Mutating a minibinder against a bacterial cysteine methyltransferase

The binder covers a patch of a bacterial cysteine methyltransferase made of three neighbouring parts: positively charged side chains on a helix near the N-terminus, the end of another helix with the loop that follows it, and a largely hydrophobic stretch near the C-terminus. The binder has 93 residues and meets this surface with its first and third helices.

Target sequence: MSAAGKKRVQRIRDVVARIPLGKVASYGIVADLAGYPRHARFVGRALGESSDGRSVPWHRVINAQGRIAFPRDSECFAEQSQRLSSEGVTVVAGRIDMTEFSWQPSLDEMLWGPDPVAF

Starting binder: NEAKRAQLEKMIKTIEYLLDLIEEREKVAKEEMSEEDKKLFETLKEILREVKKFLSSLQEKGLFLTPEEAEIVMNILRSVLASFLEWVRRMNQ

A model of the two together, with the target as the first chain:
């Protein structure tokens, strides 16, 4: 994988790592926030790549329709559903209410993460 | 003043992150960017470089941001990020 491709994967994984417990983001929104508009497919690939030994909260990433992208009878679907439910995200037949659970980061949250800089 | 030193370091790291973000997007989106977008990105990078230069100067001298200076820097970084995100929004239309 090229140096540029490796950097792209890390940026996307950094965005995913910032999604708060109890919130979700679509593949498209993650791509947008990582600076790759119209390239949602990069997110799926990035979540499947080898990591630096850290896991990222891949389970918080869902499709634009508010549904888990894995087939309903798959182990990945069951695992993602369980992880989201354990975080307080209501999952009904693989669907999540995006009005309630969609991540809407502030500019400060995007700049500094969940802990604001004290000034 | 360890806390104030860490604060300055975090601002510099955030600026480096924003510079890297903008530069990478220029490479990926080059064919999709208008001349106005390219000029915007150059302006944003120039602003970030100047703020980094100022912060690095304070760091070298063992100085810290005043609360007033910190708020100005924070507002600049918010504006840079907001401008970048507006570009992302336009790209999605």

Every structure and effect described here comes from computer prediction, and nothing has been measured. Each candidate is made from the best design so far and compared with it, and mutations are always in the binder.

We begin with Leu18→Phe in helix 1, where the leucine rests against the target's Leu111. This candidate is predicted to outperform the starting design. The phenylalanine keeps the same partner, and its larger ring probably covers that hydrophobic spot more fully. Nearby, the binder's Tyr17 and Leu21 pick up contacts with the target's Arg11, although a few contacts elsewhere are lost. Phe18 is carried forward.

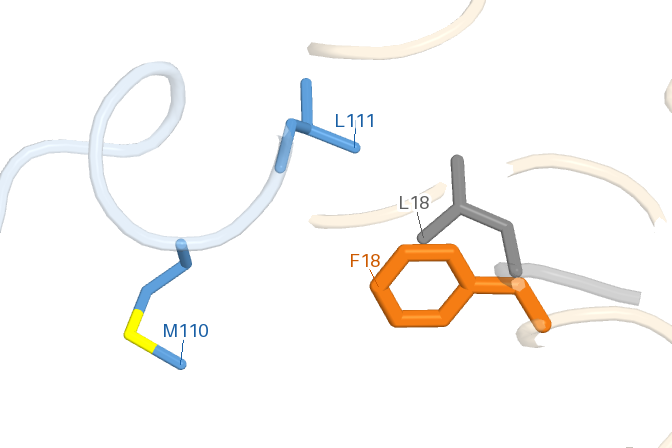
Leu18→Phe beside the target's Met110 and Leu111, with the old side chain in gray, the new one in orange and target residues in blue. Throughout, dashed lines are the polar contacts of just the one model drawn; the description keeps to bonds found in a majority of the models.

Met91→Asp changes a helix 3 residue that lies against the target's Pro37 and hydrogen bonds through its own backbone to the target's Arg38. With this mutation in place, the binder is expected to hold the target far more loosely. No reliable pose emerges, so there are no new contacts to inspect. An acid near an arginine can look attractive, but a short, charged side chain is probably a poor substitute for methionine against a proline ring. Met91 stays.

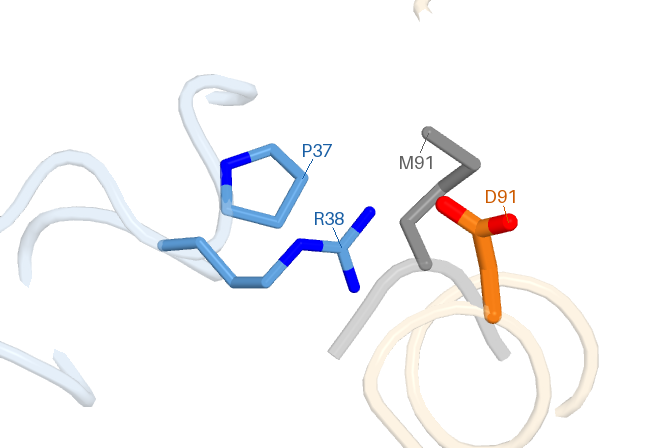
Met91→Asp with the target's Pro37 and Arg38.

Leu81, also in helix 3, sits among the target's Leu107, Met110 and Leu111. If we make Leu81→Met, predicted affinity drops. Methionine reaches the same three residues, and the only loss is a distant contact between the binder's Gln7 and the target's Phe119, so the contacts explain little. Perhaps the branched, less flexible leucine fits this cluster better, and it is retained.

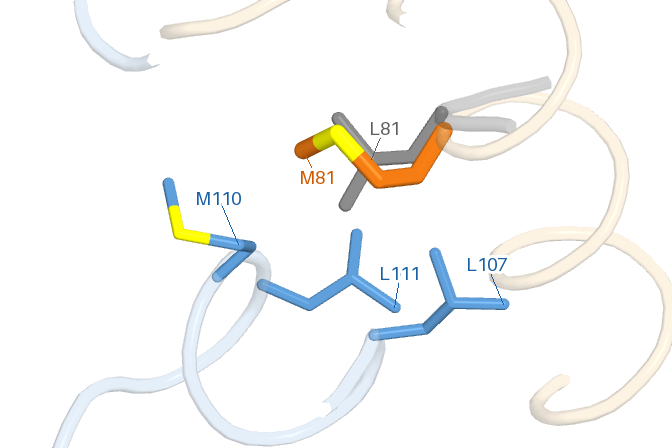
Leu81→Met with the target's Leu107, Met110 and Leu111.

Next comes Arg25→Leu in helix 1. The arginine donates a hydrogen bond to the backbone of the target's Gly35 and leans on the adjacent Tyr36. Modelled binding is far weaker than for the best design so far. Leucine still meets Tyr36, but it has no polar group to offer the Gly35 backbone, and losing that bond is the likely cost. The mutation is dropped.

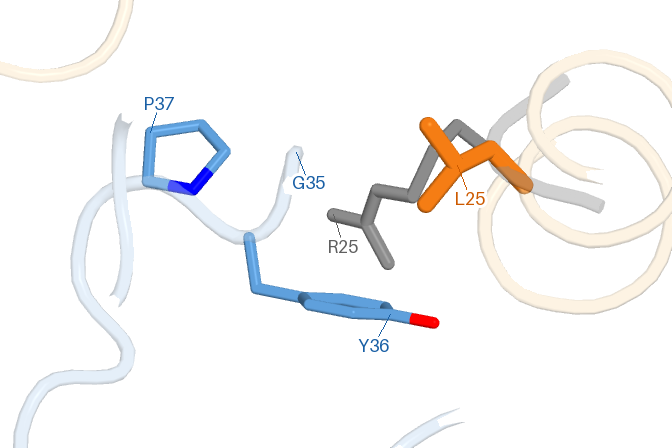
Arg25→Leu with the target's Gly35, Tyr36 and Pro37.

One candidate combines Tyr17→Thr, Leu77→Ile, Leu81→Val and Asn92→Gln. Beforehand, Tyr17 touches the target's Arg11, Leu77 its Leu111 and Trp112, and Leu81 its Leu107, Met110 and Leu111. Asn92 meets the target's Pro37 and hydrogen bonds to its Asp32 and Arg38 backbone. The model says this set greatly weakens the interface, and it cannot place the binder with any confidence. Three of the new residues are beta-branched, which tends to disfavor helices, but no single mutation can be blamed. None is kept.

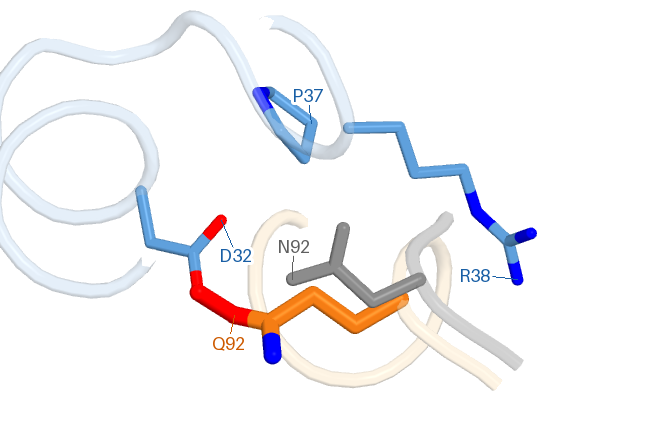
Asn92→Gln, one of this candidate's mutations, with the target's Asp32, Pro37 and Arg38.

Gln7, early in helix 1, reaches the target's C-terminal tail, hydrogen bonding to the backbone of Ala118 and touching Phe119. In the calculations, Gln7→Arg leaves binding about the same. Arginine preserves the hydrogen bond and rests on Ala118 in place of Phe119. One long polar side chain seems to serve as well as another here, and Gln7 remains.

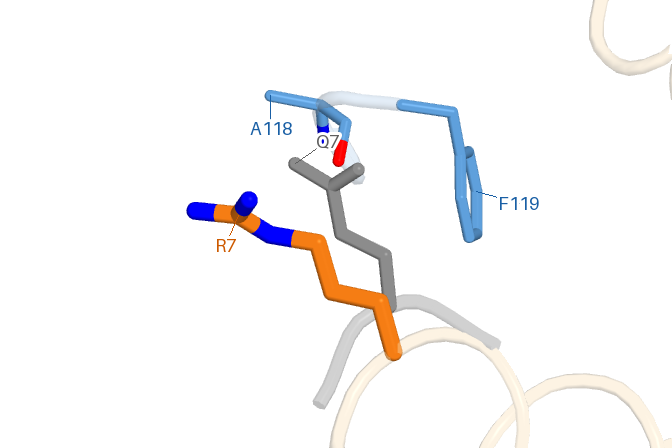
Gln7→Arg with the target's Ala118 and Phe119.

Phe18→Gln puts a polar side chain where the ring meets the target's Leu111. This binder is predicted to underperform the best design so far. Glutamine only grazes Leu111, and the salt bridge from the binder's Glu24 to the target's Arg11 disappears amid other small shifts. Phenylalanine over both leucine and glutamine suggests that this spot rewards a broad nonpolar surface, so Phe18 stays.

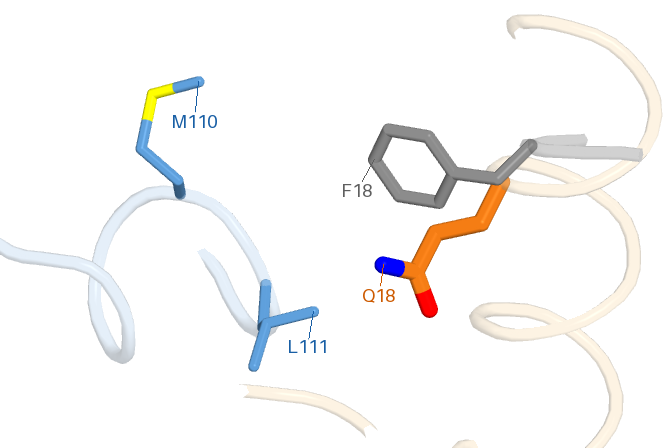
Phe18→Gln with the target's Met110 and Leu111.

Met91→His returns to the methionine that contacts the target's Pro37 and Arg38. Once histidine takes over, computed binding becomes far looser. The new residue makes no consistent contact with the target, and the pose shifts: the binder's Tyr17 moves from the target's Arg11 to Asp14 and Arg18, while the binder's Arg25 loses its bond to the target's Gly35. As with aspartate, a shorter, more polar side chain apparently cannot replace methionine's flexible hydrophobic reach. It is not adopted.

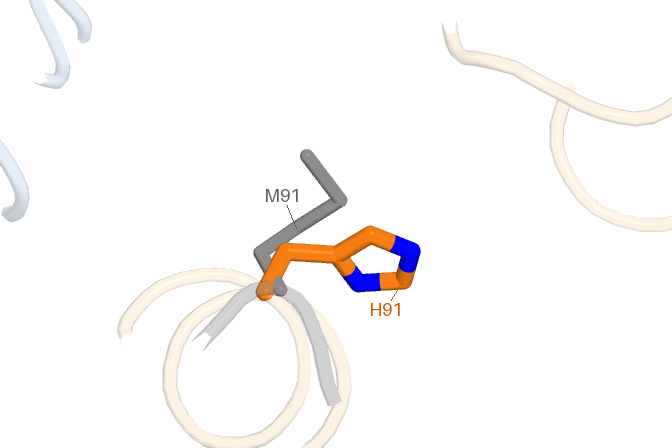
Met91→His, with the earlier binder overlaid on the new pose.

Gln7→Leu swaps the amide that bonds to the target's Ala118 backbone, next to Phe119, for a hydrocarbon. With this swap, predicted affinity stays roughly put. Leucine touches Phe119 without the hydrogen bond, and the binder's Met11 loses its own contact with that ring. Since glutamine, arginine and leucine all fare alike, position 7 probably contributes little. The design keeps Gln7.

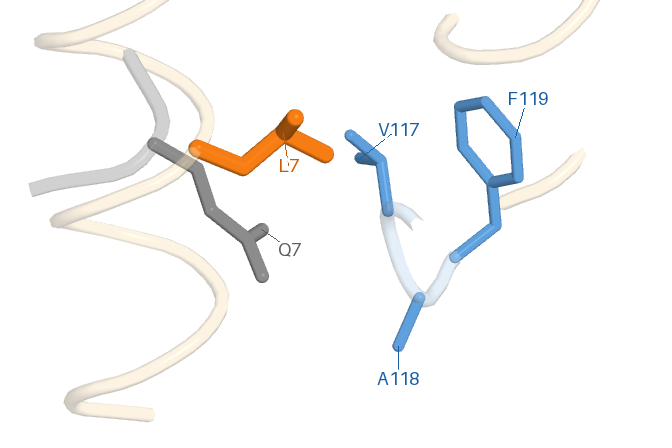
Gln7→Leu with the target's Val117, Ala118 and Phe119.

Now consider Asn92→Ser at the end of helix 3, where asparagine touches the target's Pro37 and hydrogen bonds to both Asp32 and the Arg38 backbone. Here the modelled binding is weaker than that of the best design so far. Serine keeps only the Asp32 bond, and the binder's Trp87 also comes away from Pro37. An amide can bridge two partners that a short hydroxyl apparently cannot span, so Asn92 is retained.

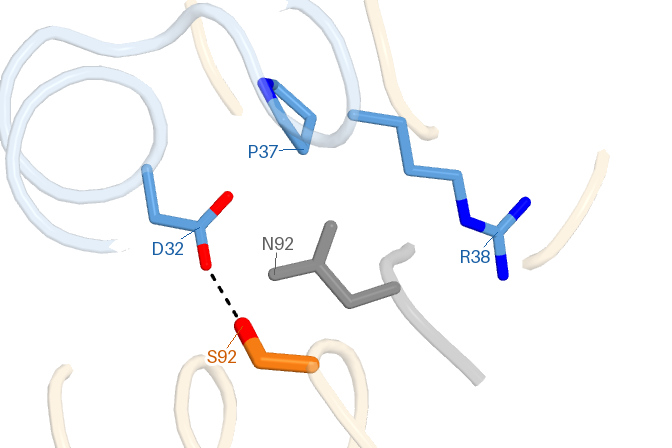
Asn92→Ser with the target's Asp32, Pro37 and Arg38.

Leu21→Ile alters a helix 1 residue lying against the target's Arg11. According to the model, it weakens the interface a great deal. Isoleucine makes only glancing contact with the target's Arg11 and Ala34. The binder's Tyr17 also leaves Arg11, and its Glu24 stops hydrogen bonding to the target's Tyr36. The two side chains are isomers, so shape is the likely issue: branching next to the backbone puts the bulk in a different place. Leu21 stays.

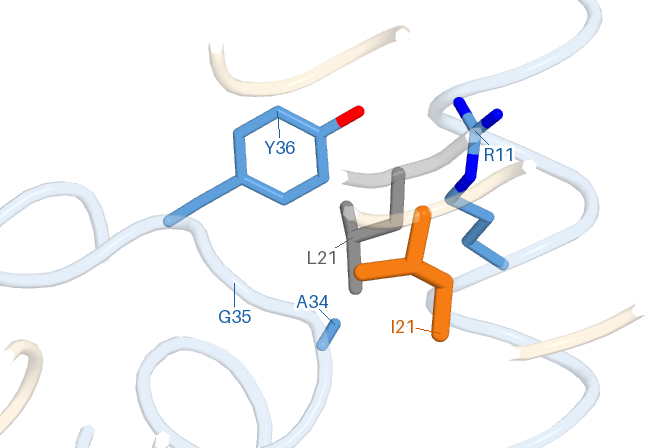
Leu21→Ile with the target's Arg11, Ala34, Gly35 and Tyr36.

The binder's Glu32, at the far end of helix 1, forms a salt bridge with the target's Arg38. In the computational screen, Glu32→Asp leaves binding essentially unchanged. The shorter acid has no lasting contact with the target, which suggests the bridge is worth little, as is common for ion pairs exposed to water. The mutation is not carried forward.

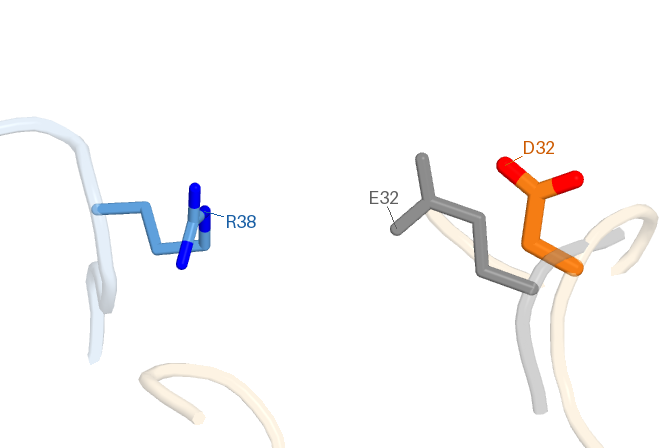
Glu32→Asp with the target's Arg38.

Arg25→His replaces the arginine that bonds to the target's Gly35 backbone and touches Tyr36. This candidate falls far short of the best design so far in predicted binding. Histidine bonds to the backbone of the target's Asp32 instead and lies against Asp32 and Pro37. Helix 1 shifts as well, with Thr14 leaving the target's Trp112, and Leu21 and Glu24 losing their contact and salt bridge with the target's Arg11. A hydrogen bond to another part of the backbone seems to be no substitute, and histidine is discarded.

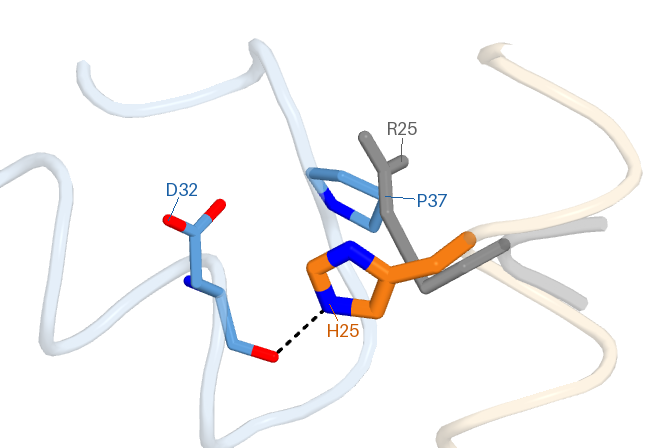
Arg25→His with the target's Asp32 and Pro37, with the earlier binder overlaid on the new pose.

Arg25→Tyr tries a larger ring at that same contact with the target's Gly35 and Tyr36. With tyrosine installed, the binder is expected to bind far more loosely, and no dependable pose is found. Tyrosine can donate a hydrogen bond, but its rigid ring may be unable to bring the hydroxyl to Gly35 without crowding the loop. It is set aside too.

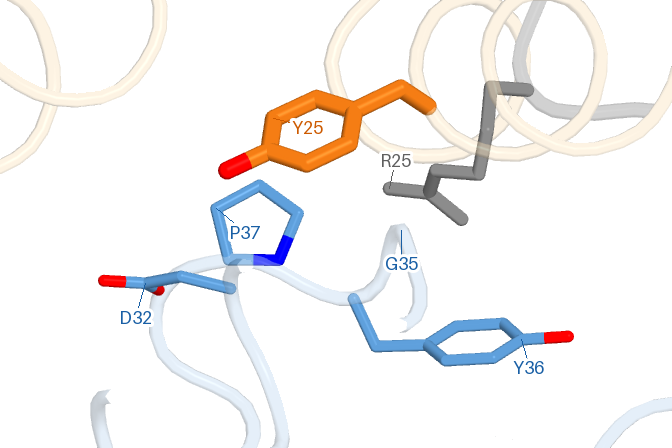
Arg25→Tyr with the target's Asp32, Gly35, Tyr36 and Pro37.

Met74 in helix 3 rests against the target's Trp112 and Phe119. If it undergoes Met74→Lys, predicted affinity rises. Lysine touches the target's Val117 and hydrogen bonds to its backbone. A plausible reading is that its long carbon chain still provides nonpolar contact while the amine satisfies a backbone carbonyl, and the nearby acidic residues of the target may suit a positive charge. Lys74 joins Phe18 in the best design so far.

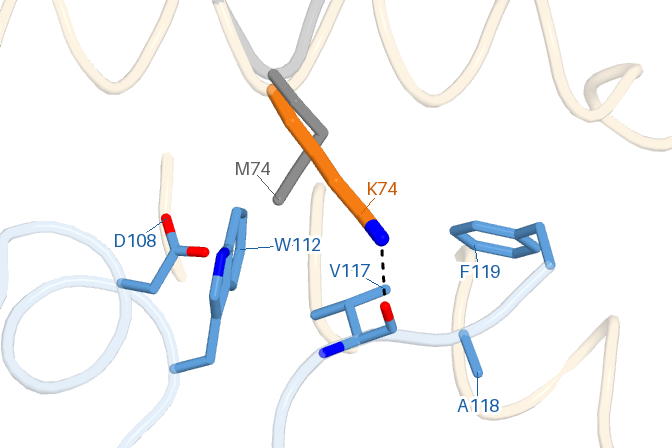
Met74→Lys with the target's Asp108, Trp112, Val117, Ala118 and Phe119.

The next candidate carries Leu8→Phe, Phe18→Leu, Phe84→Trp and Leu85→Val. Leu8 has no regular partner on the target, Phe18 meets its Leu111, Phe84 covers its Gly35, and Leu85 just brushes its Asp32 and Leu107. Modelled binding for this combination is far weaker than for the best design so far. Phe8 and Leu18 only skim the target's Phe119 and Leu111 respectively, while Trp84 stays on Gly35 and Val85 reaches Met110. The binder's Tyr17 and Leu21 leave the target's Arg11, and its Arg25 loses the Gly35 bond. Undoing the earlier gain at position 18 may contribute, but the effects cannot be separated, and all four are dropped.

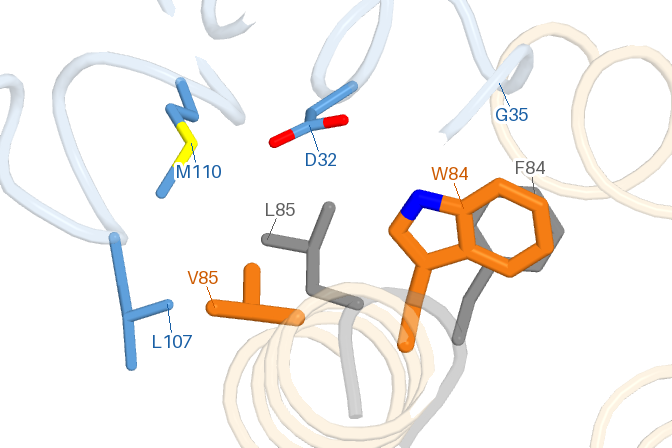
Phe84→Trp and Leu85→Val with the target's Asp32, Gly35, Leu107 and Met110.

Met11→Lys changes a helix 1 residue that lies against the target's Trp112. The model says it sharply weakens the interface. Lysine still touches Trp112, so the contacts alone do not explain this. The same substitution helps at position 74, but there the amine finds a backbone partner. Here it gains none, and holding a charge in a hydrophobic spot is probably costly. Met11 remains.

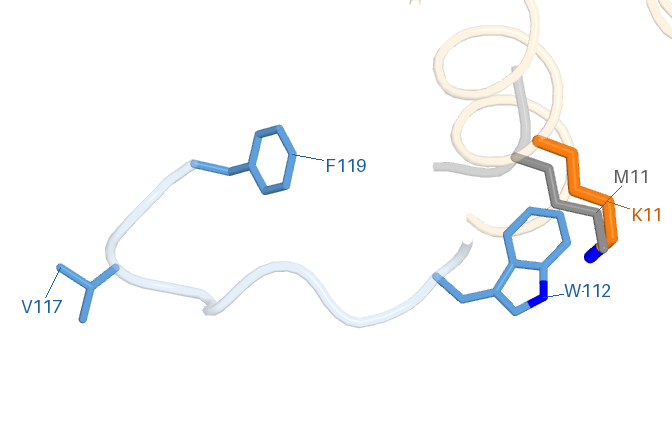
Met11→Lys with the target's Trp112, Val117 and Phe119.

Thr14→Val, Asp20→Glu, Arg25→Ser and Leu85→Tyr come together in another candidate. Thr14 touches the target's Trp112, and Asp20 forms salt bridges with its Lys7 and Arg11. Arg25 meets the target's Gly35 and Tyr36, while Leu85 has only slight contact with its Asp32 and Leu107. The screen predicts that this set strengthens binding.

Val14 offers Trp112 a fully nonpolar side chain, and Glu20 keeps both salt bridges. Ser25 sits against Gly35 and preserves the bond to its backbone, which is not seen with leucine, histidine or tyrosine at this position. Tyr85 rests on the target's Leu33 and hydrogen bonds to its backbone. The binder's Leu21 now reaches the target's Ala34, and its Val28 the target's Tyr36 and His39, perhaps because serine lets the helix approach more closely. Meanwhile, the binder's Lys10 leaves Trp112 and its Glu24 loses the Arg11 salt bridge. No one mutation can take the credit, and all four are carried forward.

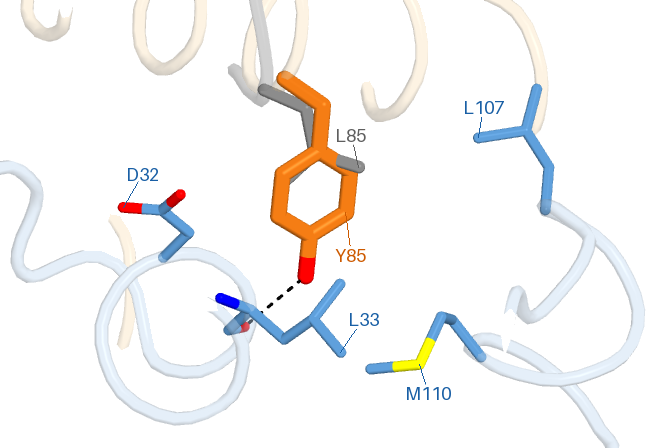
Leu85→Tyr, one of this candidate's mutations, with the target's Asp32, Leu33, Leu107 and Met110.

Tyr17→Trp enlarges a helix 1 residue that now only brushes the target's Arg11, Asp14 and Arg18. This binder is predicted to roughly match the best design so far. Tryptophan makes equally light contact, with the target's Arg11, Met110 and Leu111. The binder's Glu24 gains contacts with the target's Lys7 and Tyr36, while its Ser25 sits less snugly against Gly35. The extra bulk seems to find no pocket to fill, so Tyr17 stays.

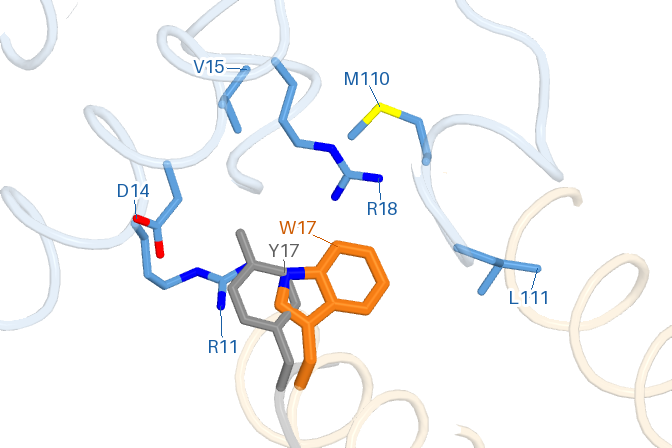
Tyr17→Trp with the target's Arg11, Asp14, Arg18, Met110 and Leu111.

The best design overall carries Thr14→Val, Leu18→Phe, Asp20→Glu, Arg25→Ser, Met74→Lys and Leu85→Tyr. It is predicted to bind far better than the starting design, with a confidently modelled interface.

Final binder: NEAKRAQLEKMIKVIEYFLELIEESEKVAKEEMSEEDKKLFETLKEILREVKKFLSSLQEKGLFLTPEEAEIVKNILRSVLASFYEWVRRMNQ

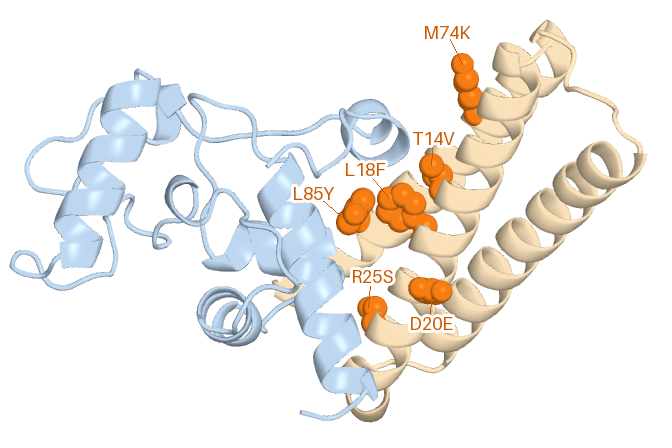
The final complex, with the target in pale blue, the binder in pale orange and the side chains that differ from the start as orange spheres.

So what does this target want? Against its Met110, Leu111 and Trp112, the predictions favor well-fitted hydrophobic side chains, supplied by the binder's Met11, Val14, Phe18, Leu77 and Leu81. They disfavor lysine at 11, glutamine at 18 and even methionine at 81. At the rim of that patch they favor lysine at 74, which ends up against Trp112, while the binder's Arg78 pairs with the target's Asp108. The target's Lys7 and Arg11 are met by an acid at position 20, and next to it leucine is strongly preferred over isoleucine at 21.

Along the target's stretch from Asp32 to Arg38, the predictions favor hydrogen bonds to the backbone. Position 25 needs a donor that can reach Gly35, such as serine or arginine, with leucine, histidine and tyrosine best avoided. Asn92 bridges the target's Asp32 and Arg38 better than serine, and Tyr85 bonds to its Leu33, although that mutation is only tested in company. The binder's Phe84 covers Gly35, and its Trp87, Val88 and Met91 surround Pro37, with aspartate and histidine heavily disfavored at 91. Binder positions 7, 17 and 32 tolerate the single mutations tried and appear to matter less.